The target was a putative amidophosphoribosyltransferase from Halobacteroidaceae.

Target sequence: MVKLILSKLATALLELFYPSFPQCPSCGSEFKPQEISLCNKCITKIEFITDDFCQQCGKSIGAKERFCQECRQRRFFFAEARAVGIYEQGLKQYIKQLKYDGYQSLARPLGELLSIYTQQFYDLKEIDLITYIPVHQERMEERGFNQAYLLARELGENTNLPVKSLLARQKNTIKQSKLSRQERLENVQNKFKVEQGHLVKEQKILLVDDIYTTGATVNEASRILLNHSAHSIKVITLATGRGINS

Starting nanobody, numbered sequentially: EVQLVESGGGLVQPGGSLRLSCAASGRTRGIWMTAWYRQAPGKGRELVAGINIFGVTEYADSVKGRFTISRDNAKNTLYLQMNSLRPEDTAVYYCVADRGSRVRRLGPRSIRPDYWGQGTLVTVSS

Predicted structure:
């Protein structure tokens, strides 16, 4: 009793003179606790996408357009995709730090951003579960983690949605020299297999990845989830580019 | 649409304190920044304090250290705590909201208000 009271008093006195602040997981600077676990300097380096985006893929476009040129000319298996910001400057840096520089603590603030964007663009009641894009086996061996999983886990914690591992990278057990031409084309395009397929049926799925470029990765993942009777696929990513409007 | 209703204004002596509130109602999804503006007699509207959806705040130099912007997301309410009030703080104070317009940084000084409240009068006088 007395030792605990004295310890609390000593801690309180130290914090009056030497306050302890969290360190920004990107730049290391101390900052006051706030809603996003990233300091204000680092947050302001992000170019956020808030409006005037392609209604299919979420890329930034001009105010008069509803769809970018690519999405007017393509069929997608996902219903819609949205991104937090432009893959430039700060956001590009933070994604690189997460993926390549071992800054796994960045998953928390970046997942907090995904949570805010998910709630701004999607109705959480229309999402049954979260899944994520798996990394290739070689990258897992090099890094020891899947950045999309780390992001999905943080998003699930912030939204109280279950996170399931439903996709794996497909390995071809038949050498391509034994495949017909049509089978080789399909094999090259089939990047994923479904794991735990019983968890996919009739589910409204939120699919997480770090970067949306052409949409090929999330579109293929969406295709195979729908082939396993998913109800619908929506996509959320940290970053994308600017769309082509003509 | 979004309706913004301010309250908490009034007459206060120099050195006193007031807390302004702004209740937001309607379709509040898609609001990325909120702020307080003020308009003193004979002057234009000026930004007092802003807060973005991530909780990042910014203040006019004239109010730093005296005013604190905050919000309660569960109640859709924005607050301005005003301490150490001065006669030059006398103004109509407006709550504003910004839905965004395209790719941009979300600093409070970049706010482009889409919605304005009707205002609440603060008078600081002996």
């Amino acid at each position: 009793m007395v030792k605990l009271i004295l310890s609390k008093l000593a801690t309180a006195l130290l914090e009056l003179f030497y306050p302890s602040f969290p360190q920004c997981p990107s730049c290391g600077s101390e900052f006051k606790p706030q809603e996003i676990s990233l300091c204000n300097k680092c947050i302001t380096k992000i170019e956020f996408i808030t409006d005037d985006f392609c209604q299919q893929c979420g890329k930034s476009i001009g105010a008069k357009e509803r769809f970018c040129q690519e999405c007017r000319q393509r069929r997608f298996f996902f219903a819609e995709a949205r991104a937090v910001g432009i893959y430039e400057q700060g956001l590009k840096q933070y994604i690189k730090q997460l993926k390549y520089d071992g800054y796994q603590s960045l998953a928390r603030p970046l997942g907090e951003l995904l949570s805010i964007y998910t709630q701004q663009f999607y109705d959480l009641k229309e999402i049954d579960l979260i899944t994520y894009i798996p990394v290739h086996q070689e990258r897992m061996e090099e890094r020891g983690f899947n950045q999309a999983y780390l992001l999905a886990r943080e998003l699930g914690e912030n939204t109280n949605l279950p996170v399931k591992s439903l996709l794996a990278r497909q390995k071809n057990t038949i050498k391509q020299s034994k495949l017909s031409r049509q089978e080789r084309l399909e094999n090259v395009q089939n990047k994923f297999k479904v794991e735990q397929g019983h968890l996919v049926k009739e589910q409204k799925i939120l699919l997480v990845d770090d970067i949306y470029t052409t949409g090929a990765t999330v579109n293929e993942a969406s295709r195979i989830l729908l082939n396993h009777s998913a109800h619908s696929i929506k996509v959320i990513t940290l970053a994308t580019g600017r769309g082509i409007n003509s | 649409e979004v309706q913004l209703v301010e309250s908490g204004g009034g007459l206060v002596q120099p050195g006193g304190s007031l807390r302004l509130s702004c209740a937001a109602s309607g379709r509040t999804r898609g609001i990325w920044m909120t702020a307080w503006y003020r308009q003193a007699p004979g002057k234009g509207r000026e930004l007092v304090a802003g807060i973005n959806i991530f909780g990042v705040t910014e203040y006019a130099d004239s109010v730093k250290g005296r005013f604190t912007i905050s919000r309660d997301n569960a109640k859709n309410t924005l607050y301005l705590q005003m301490n150490s009030l001065r006669p030059e703080d006398t103004a109509v104070y407006y709550c504003v909201a910004d839905r965004g317009s395209r790719v941009r940084r979300l600093g409070p000084r970049s706010i482009r208000p889409d919605y304005w409240g009707q205002g609440t009068l603060v008078t600081v006088s002996s």

All structures and binding effects described here were predicted by computation, not measured.

With the swap S101K in CDR3, predicted affinity fell below that of the starting design. Like serine, lysine only grazed the target's Thr50, Asp51 and Asp52, forming no salt bridge despite its charge. The binder's Trp32 and Val103 also lost packing against target Phe121 and Ile86, respectively. The starting design remained the baseline.

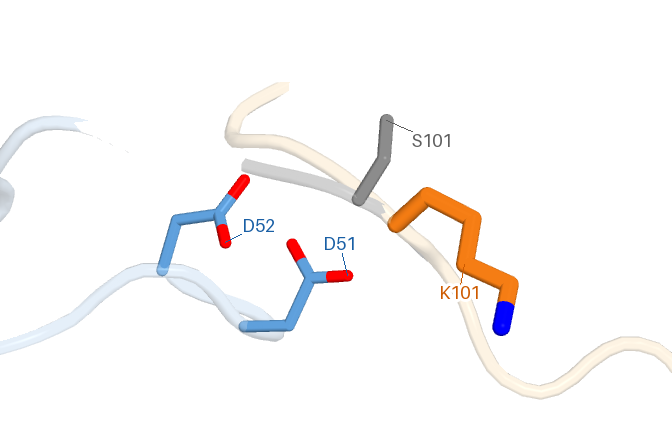
S101K near target Asp51 and Asp52, with the old side chain gray, the new one orange and target residues blue. Dashes in these pictures mark polar contacts in a single prediction; the discussion ignores those that don't recur across predictions.

Next door, R102G raised predicted affinity and became the baseline. Arginine had rested against target Asp52 and hydrogen-bonded to Thr50 through its backbone, whereas the glycine backbone bonded to both. Glycine's flexibility may have let CDR3 fit this target loop more closely. The binder's Arg27 and Arg99 gained salt bridges to target Asp51, although CDR1 gave up some contacts with target Tyr117 and Gln120.

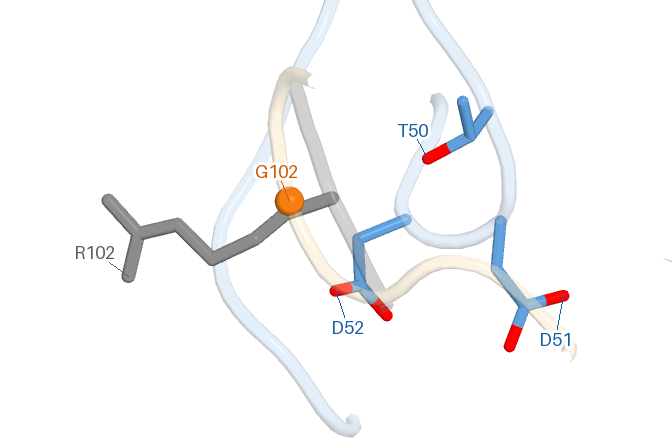
R102G beside target Thr50, Asp51 and Asp52.

A variant combining R29G, G30N, R99S and V103D scored far below the baseline. It could not be placed reliably, so only the old contacts offered clues. Binder Arg29 and Gly30 had hydrogen-bonded around target Gln120, Arg99 had paired with target Asp51, and Val103 had lain against target Glu47 and Ile86. An aspartate beside that glutamate might have been repelled, but no swap was isolated.

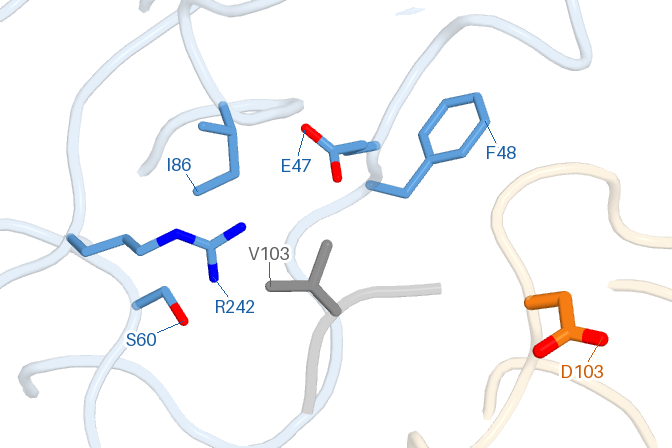
V103D laid onto the earlier pose, near target Glu47, Phe48 and Ile86.

Predicted affinity was lower with I53V, F54Y, R105E and I111V together. In CDR2, Phe54 had sat among the target's hydrophobic Ile36, Phe48, Leu113, Ile116 and Tyr117. Tyrosine gained a hydrogen bond to Tyr117 but lost both isoleucines, perhaps a poor trade in so nonpolar a site. Binder residue 53 moved from target Gln120 to Ile116, the new Glu105 lost contact with target Glu47, and binder residue 111 had no steady contact either way.

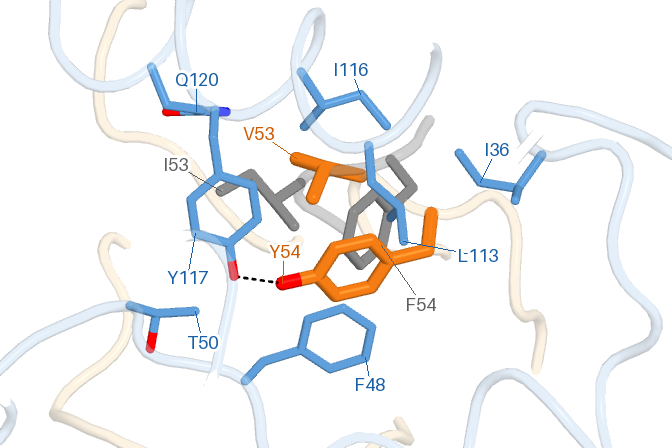
F54Y and I53V among target Ile36, Phe48, Ile116, Tyr117 and Gln120.

G102E lowered predicted affinity. The pose shifted, and glutamate kept neither of glycine's backbone hydrogen bonds to target Thr50 and Asp52. An acidic side chain was probably unwelcome beside the target's Asp51 and Asp52.

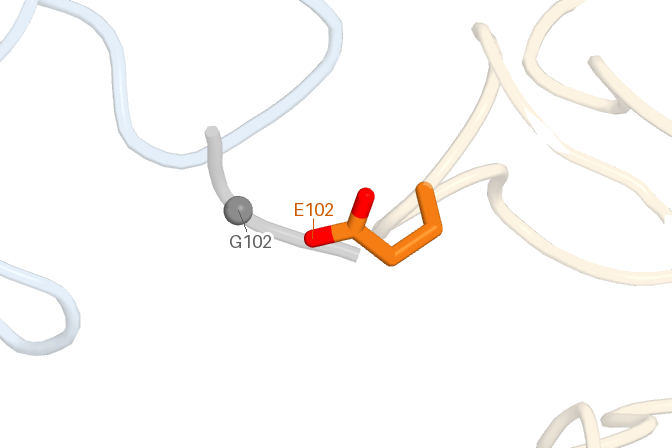
G102E, with the old binder laid onto the new pose.

In CDR1, R27G scored above the baseline and was carried forward with R102G. Arginine's salt bridge to target Asp51 disappeared, as did the one from binder Arg99, and glycine made no lasting contact. However, binder Trp32 left target Phe48 to settle against Tyr117, Gln120 and Phe121. This packing on the target helix may have outweighed the salt bridges.

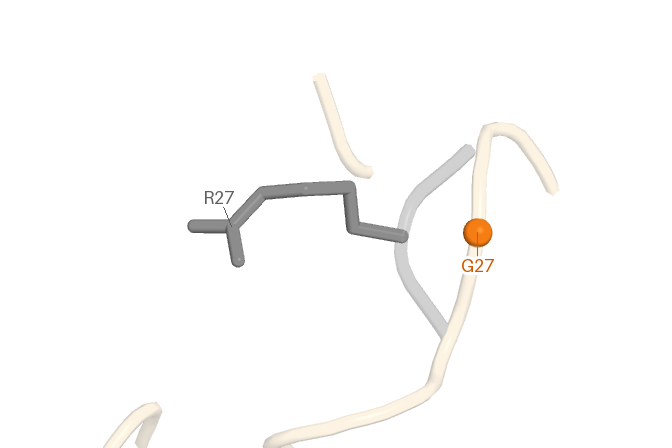
R27G, with the old binder overlaid on the new pose.

When T28I, N52T, F54Y and S110D were combined, predicted affinity fell sharply. Of these binder positions, only 54 touched the target steadily. Tyrosine lay against target Ile36, Ile43 and Phe48 but lost Leu113, Ile116 and Tyr117, again suggesting that its hydroxyl fitted poorly. The other swaps could also have altered the binder's loops.

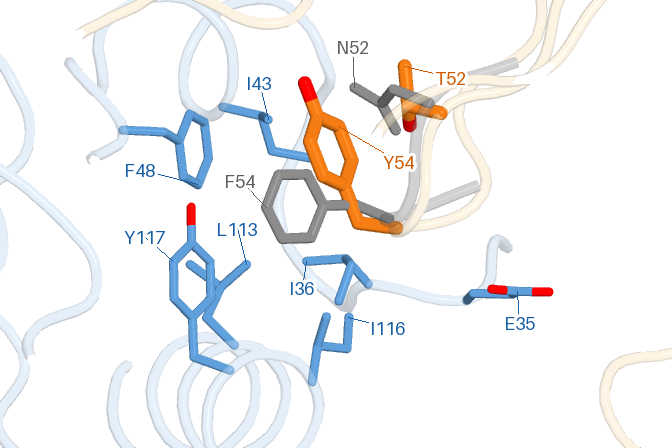
F54Y and N52T near target Ile36, Ile43, Phe48 and Tyr117.

The single CDR3 swap R104F gave a much lower predicted affinity. The main-chain hydrogen bond to target Phe48 survived, but phenylalanine did not reproduce arginine's packing against target Thr50. Binder Leu106 also lost that threonine, and binder Arg105 lost target Thr44. Arginine's long, flexible side chain may have seated this stretch in a way a rigid ring could not.

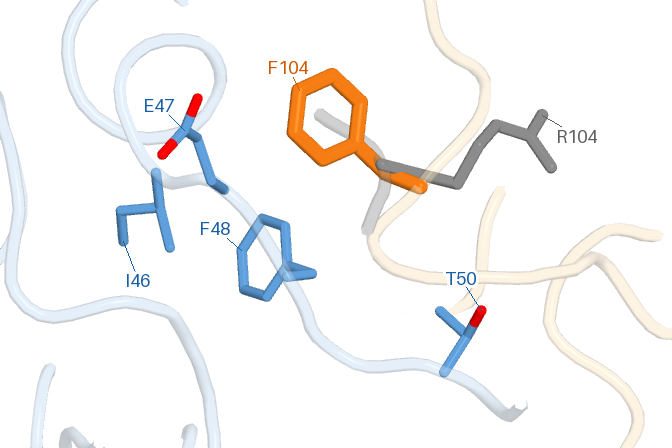
R104F beside target Ile46, Glu47, Phe48 and Thr50.

Together, I31Q, F54Y, G55N and R105Y scored far below the baseline, with no dependable pose. Binder Ile31 and Gly55 had only skimmed the target, while Phe54 had filled the hydrophobic site and Arg105 had touched target Thr44 and formed a salt bridge with target Glu47. Disturbing those two better-connected residues was a plausible cause, though unproven.

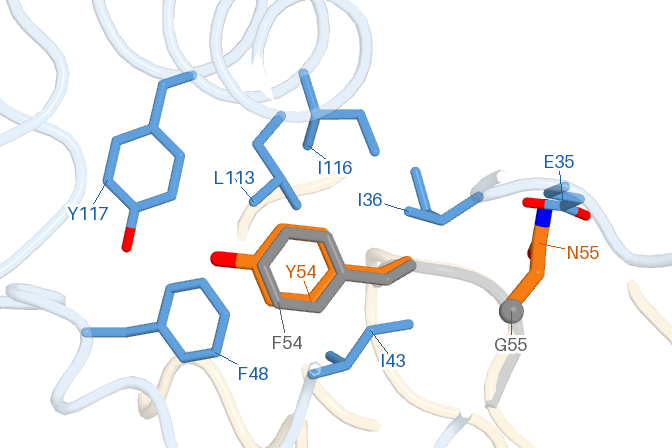
F54Y and G55N laid onto the earlier pose, near target Glu35, Ile36, Phe48 and Tyr117.

Predicted affinity fell steeply with W32H, I53N, S101Y and R104N, and the binding mode was again uncertain. Binder Trp32 and Ile53 had both leaned on the target helix around Gln120, and their more polar replacements probably offered less packing. Binder Ser101 and Arg104 had held target Thr50 and Phe48 through backbone hydrogen bonds, so CDR3 may have suffered too.

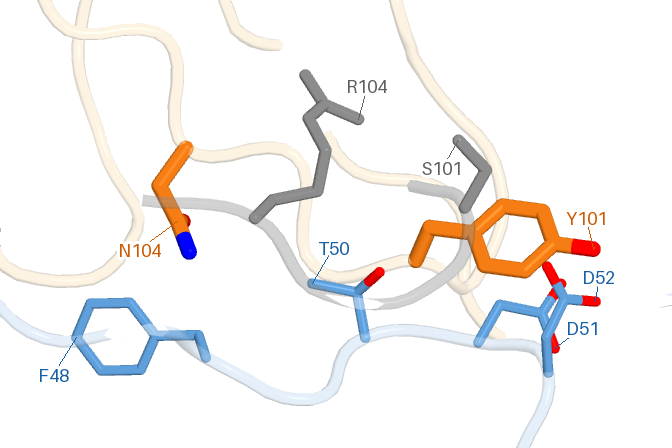
S101Y and R104N laid onto the earlier pose, beside target Phe48, Thr50, Asp51 and Asp52.

The variant carrying G55K, T57Y, S101Q and L106A had a far lower predicted affinity. Binder Lys55 and Tyr57 picked up contacts with target Glu35 and Gln34, respectively, and Gln101 kept the backbone bond to target Thr50. But the short Ala106 no longer reached that threonine, and binder Trp32 exchanged target Tyr117, Gln120 and Phe121 for Phe48. The added polar contacts apparently could not repay the lost packing.

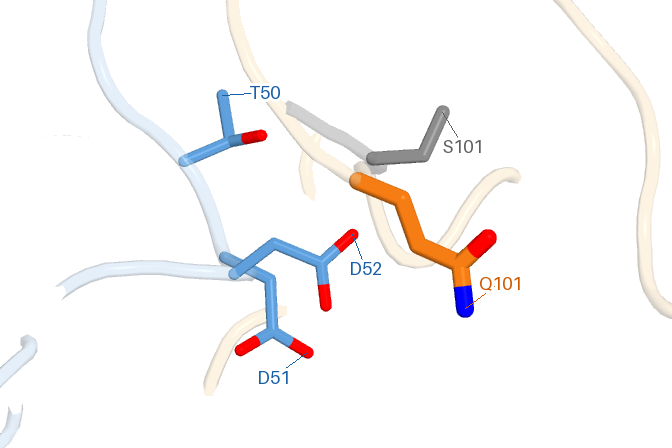
S101Q beside target Thr50, Asp51 and Asp52.

With I53V, F54Y, E58D and D98I, the design scored far below the baseline. Binder Tyr54 hydrogen-bonded to target Tyr117 while losing Ile36 and Ile116, and binder Val53 lost target Gln120. Binder positions 58 and 98 had no steady contact before or after, so any effect from them was presumably indirect.

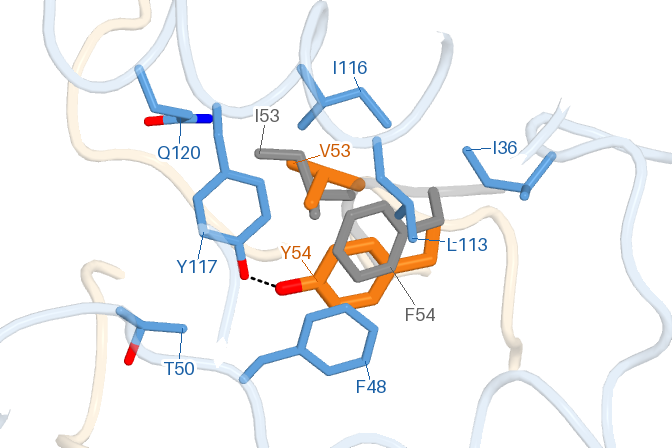
F54Y and I53V with target Ile36, Leu113, Ile116, Tyr117 and Gln120.

F54S alone made predicted affinity fall sharply. Serine still touched target Ile36 and gained a main-chain bond to Glu35, but it lost Phe48, Leu113, Ile116 and Tyr117. This was the most direct evidence that the hydrophobic site needed a large side chain to fill it.

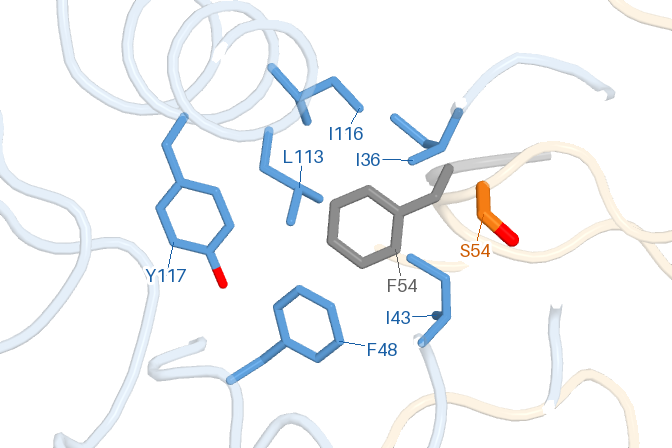
F54S among target Ile36, Phe48, Leu113, Ile116 and Tyr117.

The reversion G102R scored far below the baseline. Glycine's backbone had bonded to target Thr50, Asp51 and Asp52, whereas arginine's bonded only to Asp51. Binder Arg104 and Arg105 lost packing as well. With both arginine and glutamate trailing glycine, backbone fit seemed to matter more here than charge.

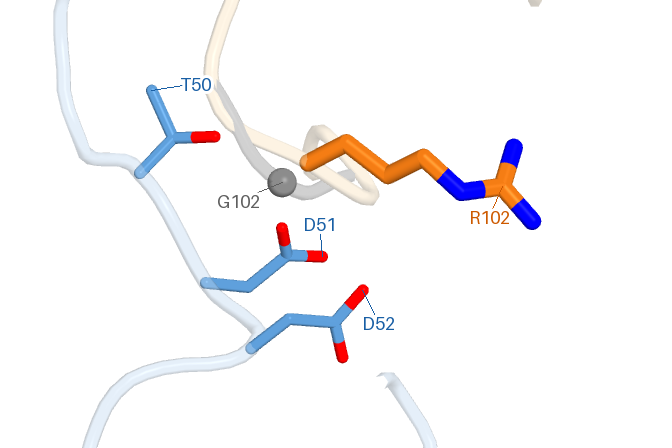
G102R beside target Thr50, Asp51 and Asp52.

For G27R, G30R, M33I and G107L together, predicted affinity rose, and the variant became the baseline. In CDR1, Arg30 kept the backbone bond to target Gln120 and added packing against Gln120 and Phe121, although binder Trp32 lost that glutamine. In CDR3, Leu107 rested against target Thr44, which glycine had only brushed. Binder Arg27 and Ile33 made no steady contact. The new packing was a likely source of the gain, but no single swap could be credited.

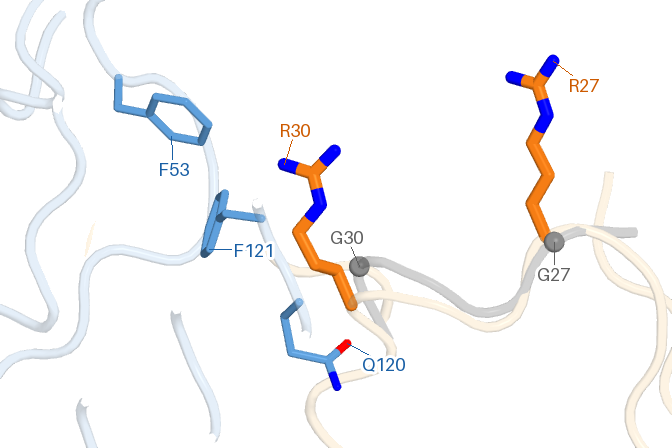
G30R and G27R near target Phe53, Gln120 and Phe121.

This last variant was the best overall, with a confidently modelled interface and far higher predicted affinity than the start. It carried G30R, M33I, R102G and G107L, position 27 having returned to arginine.

Final sequence: EVQLVESGGGLVQPGGSLRLSCAASGRTRRIWITAWYRQAPGKGRELVAGINIFGVTEYADSVKGRFTISRDNAKNTLYLQMNSLRPEDTAVYYCVADRGSGVRRLLPRSIRPDYWGQGTLVTVSS

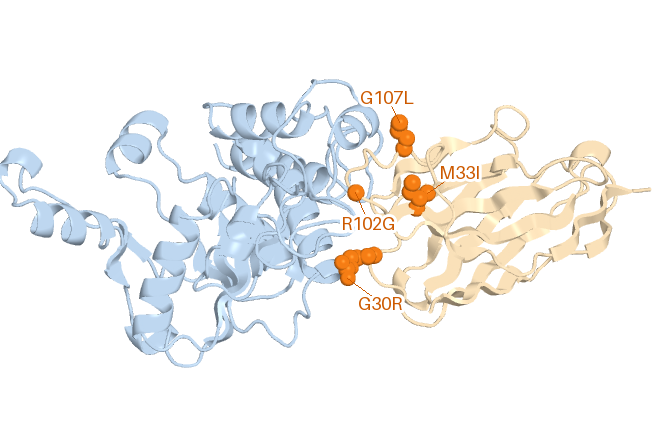
The final complex, with the target pale blue, the binder pale orange and side chains that differ from the start as orange spheres.

The predictions favored phenylalanine at binder position 54, in the target site lined by Ile36, Ile43, Phe48, Leu113, Ile116 and Tyr117, flanked by the binder's nonpolar Ile53 and Val56. In CDR1, they favored a large aromatic Trp32 against target Tyr117 and Phe121. In CDR3, they favored Gly102 for backbone bonding to the target's Thr50 to Asp52, with the longer Arg104 and Leu106 covering target Phe48 and Thr50. Binder Arg30 and Leu107 possibly added useful packing.

The predictions disfavored serine at 54, lysine at 101, charged side chains at 102 and phenylalanine at 104. Every variant with Tyr54 also scored below its baseline, though that swap was never tested alone. New polar contacts generally did not make up for lost hydrophobic packing.